# Mutations in a minibinder against a bacterial four-helix bundle protein

The starting design is a 94-residue minibinder that rests its helices 2, 4 and 5 against a mostly helical face of a bacterial four-helix bundle protein. All structures and outcomes here are computed, not measured by experiment.

Target sequence: MKYEQLEVWQRSFSLSVRIYRLFSESRDFGFKDQICRSGLSVPSNIAEGMERESDREKARFLSIAKGSIGELKTQIMIAEEIQYISSNESSVLASECEQISKMLGSFIKTLRKKY

Starting design: SDEILELVESNKELKNLFGFIFEQMGGNEELLREALDIIAEFKDRNPDASDDEIFKAAFAFAVQYHAARRVRGIKDNKEAFRYAARKFRRRFLQ

Modelled complex:
Amino acid sequence: MKYEQLEVWQRSFSLSVRIYRLFSESRDFGFKDQICRSGLSVPSNIAEGMERESDREKARFLSIAKGSIGELKTQIMIAEEIQYISSNESSVLASECEQISKMLGSFIKTLRKKY
Amino acid sequence: SDEILELVESNKELKNLFGFIFEQMGGNEELLREALDIIAEFKDRNPDASDDEIFKAAFAFAVQYHAARRVRGIKDNKEAFRYAARKFRRRFLQ
């Protein structure tokens, strides 16, 4: 199955795009670089995991993606605190992170049952 | 092609994205030119593609390059580029 057809990948890709667009004009180059890299890491680890043959390896990469989504959520909360984004923007983005995290957790649980 | 260069220079969002991709590739101008060529091929195959669709295709390349460098651990920028280009072609040009 191609990972591009997975809802969790599609949503993480869209979230990554949204993060990039939100910070593309930022003059805080260090923060922009870090949060955009975290955004990229989520769909990247999902894609790499789904290319693996072993369910154990799939689960490992999805677990890394889940860690990356937690990192991204933290960076979003920091961005709100230092007023780079509004509380409304932060709430929407953090909610999406939480939903992606739950989808990853469920997927990992399913993969672990198979081995 | 000159057409993709003109689009990128006239579209601030695309210009910024290719700047971001350039930095991710270690500031390698040859690889930037090759990335532009790949997106030009996407545009040729999809002449009705919107600027947003072109942006998302270029962003999908950035995701694949990040996977090559940071997830697979490919240290060589040219090798990482070839990995990303192969994945991009499979998704968008096949």

Residues belong to the binder unless marked as the target's. Helix 4 supplies most of the interface, with Phe59 lying against target Phe13, Ser16, Val17, Tyr20 and Leu40. From helix 2, Leu17 and Phe20 also meet target Tyr20. Glu13 and Asp52 form salt bridges with target Arg21, while helix 5 reaches target Glu4, Trp9, Glu48 and Glu51.

Each step mutates the parent, meaning the best design so far, and is compared with it.

## Step 1: L17Y, Q24E, F59V and A60I

The computed read on these four mutations is probably a large loss in affinity. In the parent, Leu17 contacts target Tyr20, Gln24 grazes target Asp33 and Arg37, and Phe59 and Ala60 share target Phe13. The mutant cannot be placed reliably on the target, so its contacts are unknown. Valine may underfill the broad patch that Phe59 covers, but no single mutation can be blamed.

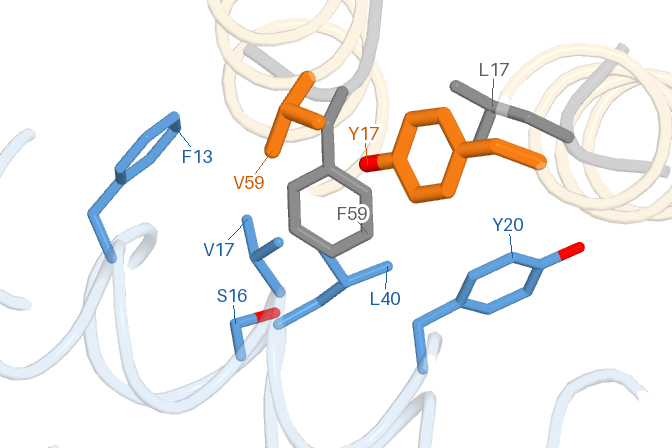
F59V and L17Y near target Phe13, Val17, Tyr20 and Leu40, with old side chains in gray, new ones in orange and target residues in blue. Only one of the repeated predictions is pictured each time, with dashes for its possible hydrogen bonds; the text goes by what most predictions agree on, which may be fewer bonds.

## Step 2: F20L

F20L leaves the binder's predicted hold on the target far looser than the parent's. Phe20 on helix 2 spans target Tyr20, Cys36 and Leu40, whereas leucine reaches only the tyrosine. Both side chains are hydrophobic, so the ring's size and shape appear to matter.

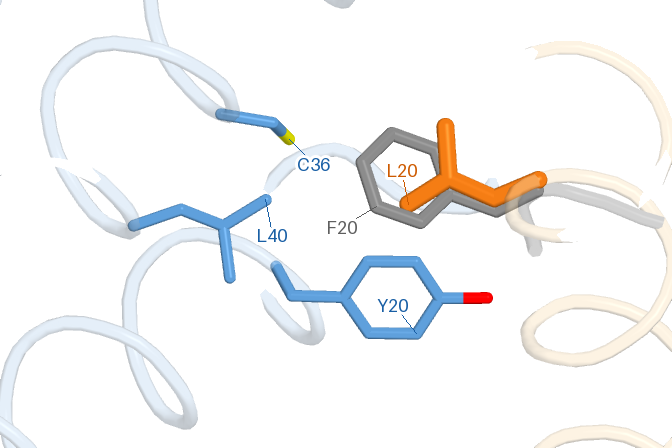
F20L beside target Tyr20, Cys36 and Leu40.

## Step 3: N16Y, D52P, F55E and R91A

If these mutations were made, binding would be expected to suffer badly. Tyr16 trades hydrogen bonds with target Tyr20 and Glu25 for packing against target Tyr20 and Ser24. Pro52 loses the salt bridge to target Arg21. Glu55 makes one instead, but gives up the phenylalanine's packing against target Tyr20 and Arg21. Ala91 leaves target Trp9. Lost aromatic packing and a proline in helix 4 are both plausible costs.

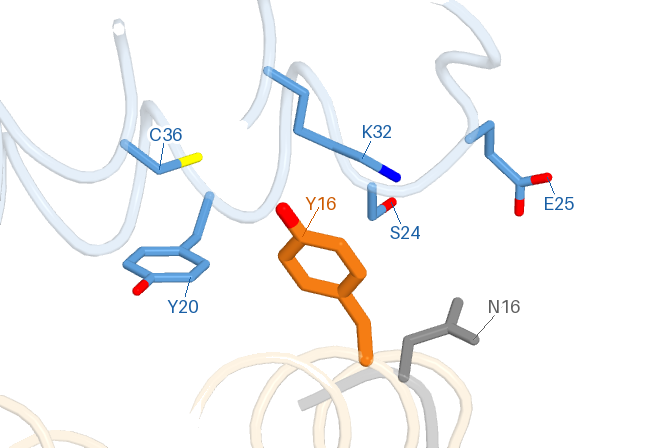
N16Y with target Tyr20, Ser24 and Glu25.

## Step 4: R70L

From what the model says, R70L likely diminishes binding. Arg70 on helix 4 sits near the like charge of target Arg37, which leucine only brushes, and Ala67 gains contact with target Glu48. Removing a repulsion would ordinarily help, so the contacts do not explain this result.

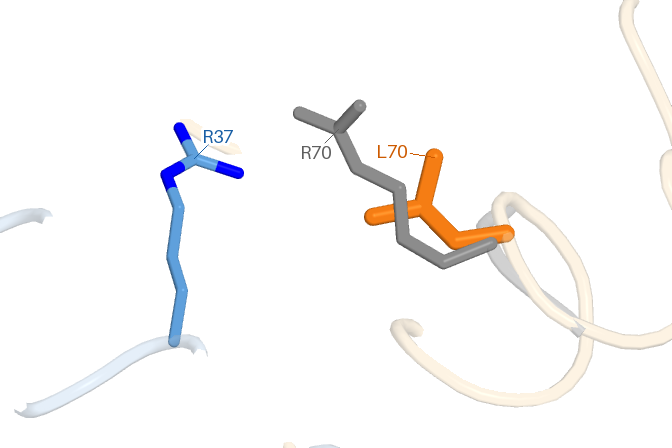
R70L next to target Arg37.

## Step 5: L17G, Q24H, K87N and R91A

This set reads as a probable loss in predicted affinity. Gly17 keeps the backbone hydrogen bond to target Tyr20 but has no side chain to pack there. Asn87 drops the salt bridge to target Glu51, and His24 and Ala91 hardly reach the target. Lys12 and Asn16 also let go of target Glu25. The cost may be spread over several of these losses.

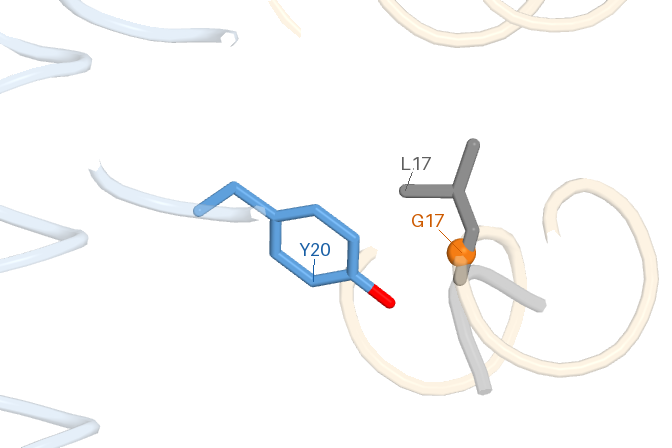
L17G at target Tyr20.

## Step 6: L17F

L17F leaves the modelled hold tighter, and this design becomes the parent. Phenylalanine still lies against target Tyr20, though without the backbone hydrogen bond. Elsewhere, Phe20 gains target Lys32, His66 gains target Ser44, and Arg91 forms a salt bridge with target Glu4, while the links to target Glu25 disappear. Contact between two aromatic rings may contribute, as may these wider shifts.

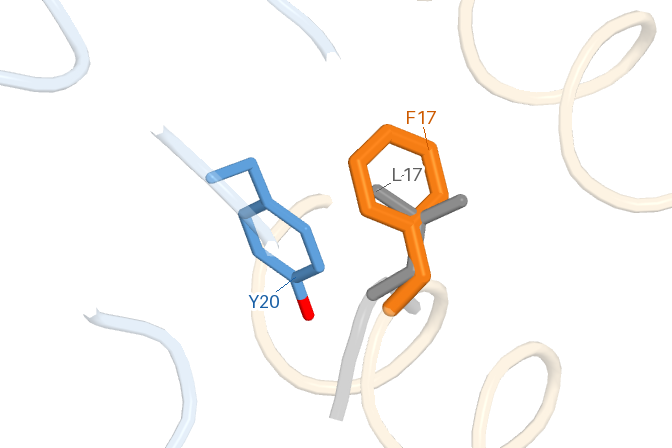
L17F beside target Tyr20.

## Step 7: D52E

With D52E made, predicted binding would probably improve, and the mutation joins L17F in the parent. Either acid on helix 4 pairs with target Arg21, but glutamate is one methylene longer. That reach may let the neighboring helix settle better: Phe20 moves from target Lys32 back to target Cys36 and Leu40, and Asn16 regains its hydrogen bond to target Glu25.

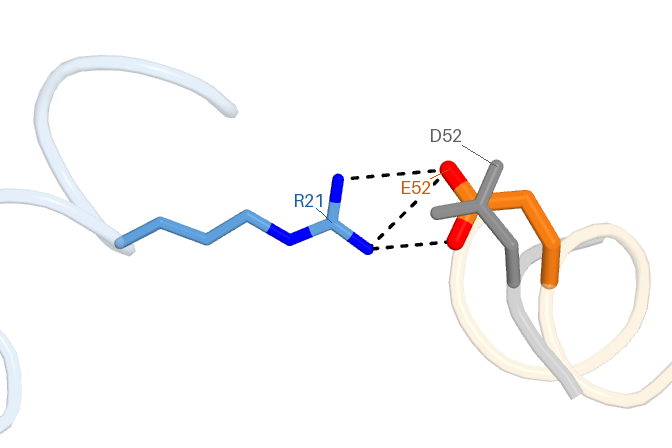
D52E with target Arg21.

## Step 8: R91A

According to the model, R91A likely has no real effect on binding, so the parent stays. Arg91 on helix 5 packs and pairs with target Glu4, while alanine only skims target Tyr3 and Glu4. That salt bridge appears dispensable, which suggests that the other mutations drove the losses in steps 3 and 5, although the parent differed then.

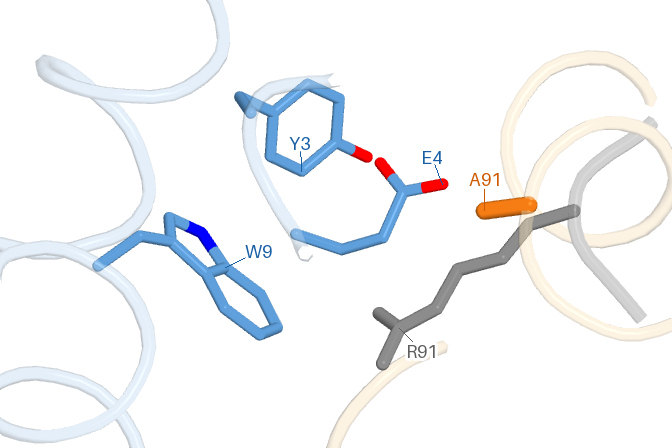
R91A near target Tyr3, Glu4 and Trp9.

## Step 9: F17L, K56L, Q64E and R70N

The read on this combination is a probable gain in computed affinity. It becomes the parent, keeping D52E and undoing L17F. Leu17 recovers its backbone hydrogen bond to target Tyr20. On helix 4, Leu56 rests on target Val17 where lysine touched target Phe13, Glu64 keeps glutamine's hydrogen bond to target Tyr3, and Asn70 has no lasting contact in place of arginine's approach to target Arg37.

A hydrophobic partner for the valine and less positive charge near the target's arginines are plausible benefits. None is isolated, however, and removing the charge through R70L did not help.

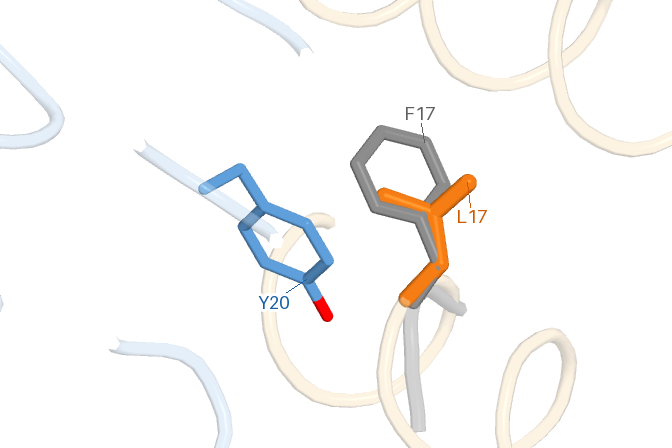
F17L at target Tyr20.

## Step 10: K87R

K87R leaves the predicted hold about as it was and is not kept. Lys87 on helix 5 now only grazes target Tyr3 and Glu51, and arginine settles against that glutamate. The charge is unchanged, and the closer contact seems to add little.

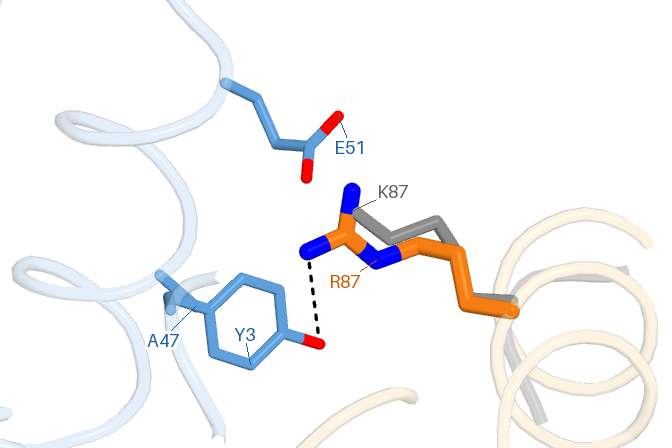
K87R near target Tyr3, Ala47 and Glu51.

## Step 11: F20G

If F20G were made, modelled binding would probably be severely compromised. Glycine gives up all packing against target Tyr20, Cys36 and Leu40, and may also destabilize helix 2. New contacts from Glu13 and Lys87 evidently do not compensate. Together with F20L, this points to a need for a large ring here.

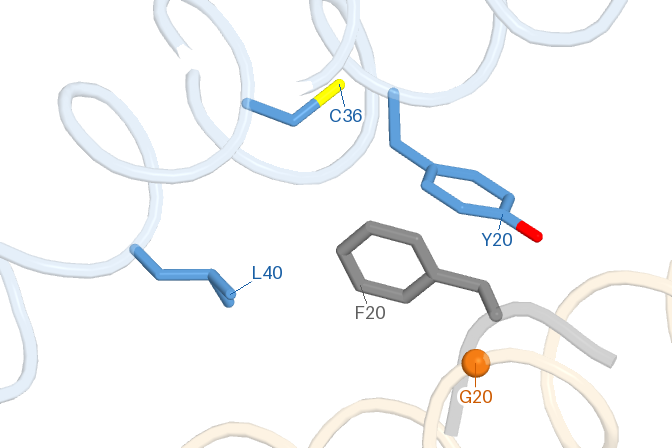
F20G with target Tyr20, Cys36 and Leu40.

## Step 12: I39F

The model suggests that I39F makes no real difference to binding, and the parent is retained. Position 39 lies on helix 3, where neither isoleucine nor phenylalanine keeps contact with the target, which fits the neutral result.

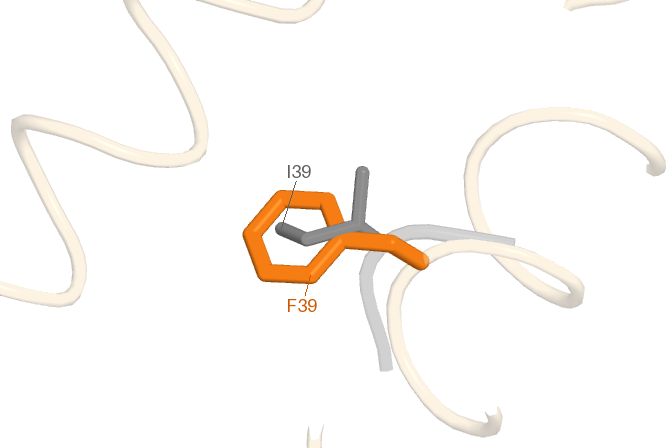
I39F, with no target residue close enough to draw.

## Step 13: L56M

For L56M, the read is probably no real change in predicted affinity, so leucine stays. Both side chains lie against target Val17, suggesting that either medium-sized hydrophobic residue serves. Arg91 loses target Trp9 at no apparent cost.

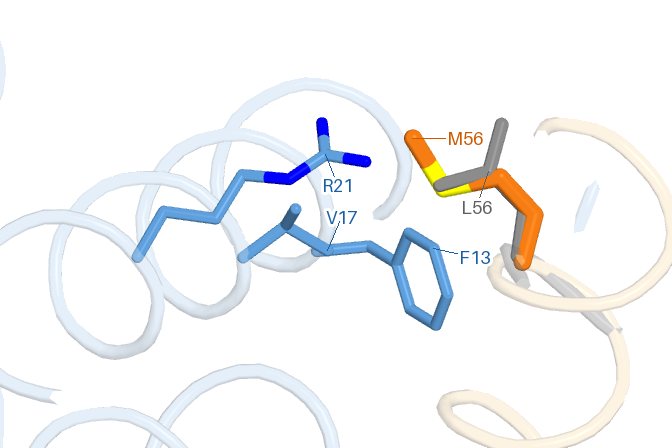
L56M among target Phe13, Val17 and Arg21.

## Step 14: R91Y

R91Y leaves the computed hold much like the parent's and is not carried forward. Arginine contacts target Glu4 and Trp9. Tyrosine spreads over target Lys2, Tyr3, Glu4 and Glu51, hydrogen bonding to the last, while Lys87 gains a salt bridge to target Glu48. As with R91A, contacts in this region seem to count for little.

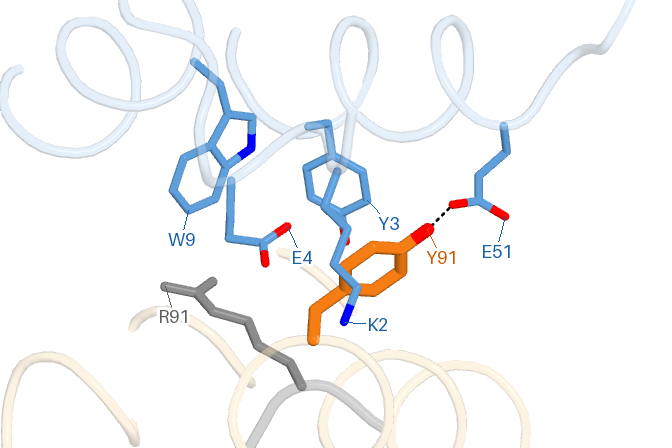
R91Y with target Lys2, Tyr3, Glu4, Trp9 and Glu51.

## Step 15: E13N

Were E13N made, binding would be expected to weaken. Glu13 on helix 2 forms a salt bridge with target Arg21, whereas the shorter, neutral asparagine holds no contact. Val63 also loses its packing against target Ser44. The missing charge pair is the simplest explanation.

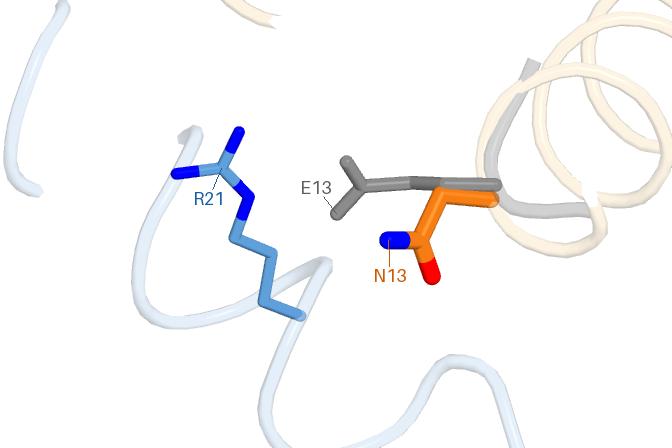
E13N beside target Arg21.

## Step 16: E13Y

Going by the model, E13Y likely diminishes binding greatly. Tyrosine lies against target Arg21 and Ser24 and adds a backbone hydrogen bond to target Tyr20, but the salt bridge is gone. Both substitutions suggest that position 13 needs its charge, though the contacts do not explain why this loss is so large.

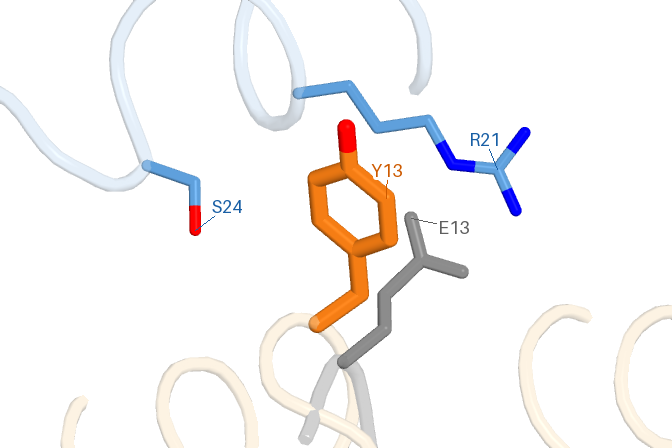
E13Y near target Arg21 and Ser24.

## Step 17: F20Y, Q24D, F59E and R91K

These mutations read as a probable large loss in modelled affinity. No dependable bound arrangement emerges, so only the old contacts are known. F59E puts a charge where a ring met target Phe13, Val17 and Leu40, and F20Y adds a hydroxyl to the ring facing target Cys36. Burying polar groups could be costly. Q24D and R91K alter seemingly less important contacts, but the effects cannot be separated.

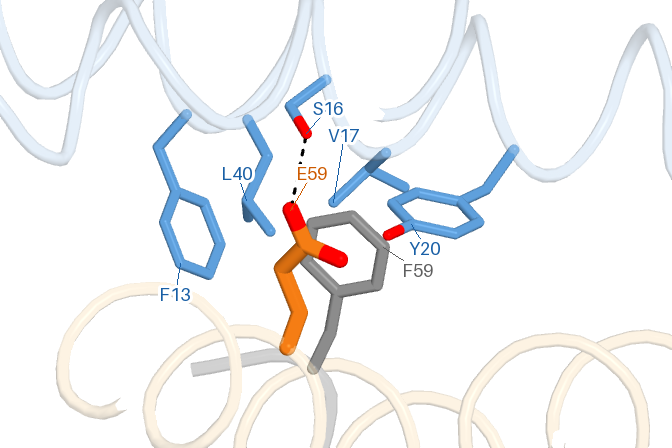
F59E with target Phe13, Ser16, Val17, Tyr20 and Leu40.

## Step 18: A67Y

A67Y leaves the predicted hold far looser. Ala67 on helix 4 sits against target Ser44. Tyrosine keeps that contact and adds packing and a hydrogen bond with target Glu48, but Val63 loses its packing against target Pro43 and Ser44, as does Arg72 against target Glu48. The bulky ring probably wedges apart closely fitting helices.

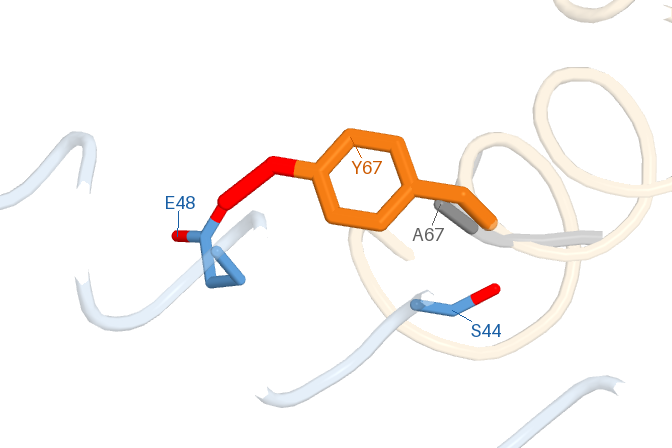
A67Y beside target Ser44 and Glu48.

## Step 19: L17M

If L17M were made, computed binding would probably be compromised. Methionine preserves both the packing and the backbone hydrogen bond with target Tyr20. Nearby, Phe20 loses target Cys36, and His66 shifts from target Arg37 toward target Ser41 and Ser44. The flexible side chain may support Phe20 less well, but the contacts give no clear cause.

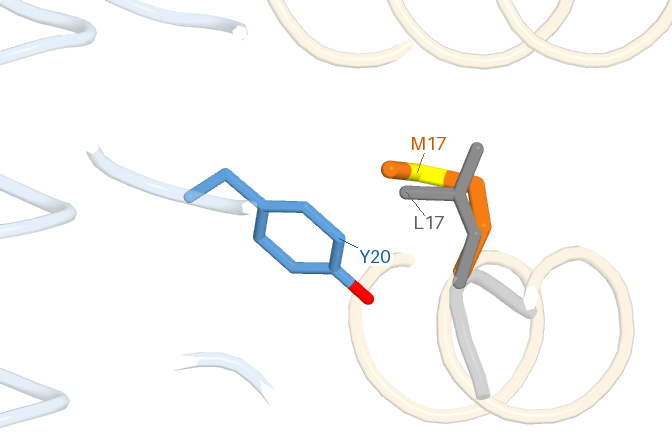
L17M at target Tyr20.

## The design with D52E, K56L, Q64E and R70N

The best design overall is the parent established in step 9. It is predicted to bind far better than the starting design, and its interface is modelled with confidence.

Final design: SDEILELVESNKELKNLFGFIFEQMGGNEELLREALDIIAEFKDRNPDASDEEIFLAAFAFAVEYHAARNVRGIKDNKEAFRYAARKFRRRFLQ

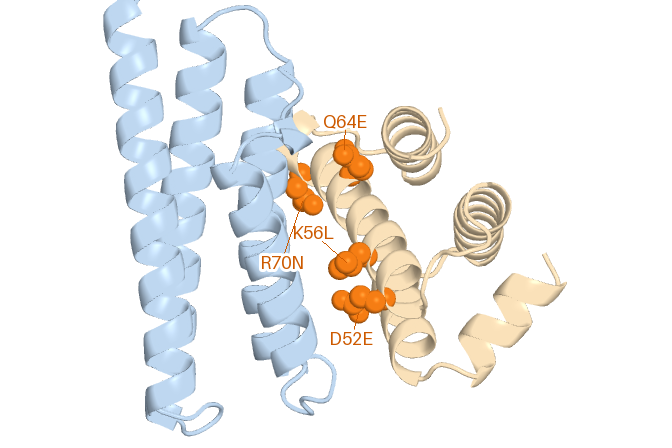
The whole final complex, with the target in pale blue, the binder in pale orange and side chains that differ from the start as orange spheres.

## What this target wants from a binder

The predictions favor hydrophobic cover over target Phe13, Val17, Tyr20, Cys36 and Leu40. Phe20 has the clearest support, with Phe55 and Phe59 implicated by their contacts and by combined mutations only. Position 17 suits leucine or phenylalanine, and position 56 takes leucine or methionine.

Around target Arg21 they favor acids, with glutamate at both 13 and 52. Against target Ser44 they favor a small residue at 67, leaving room for Val63 to pack. Positions 39, 87 and 91 tolerate the single substitutions tried.

The changes to avoid, on these predictions, are shrinking Phe20, removing the charge of Glu13, adding bulk at 67, and placing methionine at 17 or leucine at 70. Small or charged replacements for Phe59 also look risky. New contacts are unlikely to help when they displace the close packing and charge pairs already in place.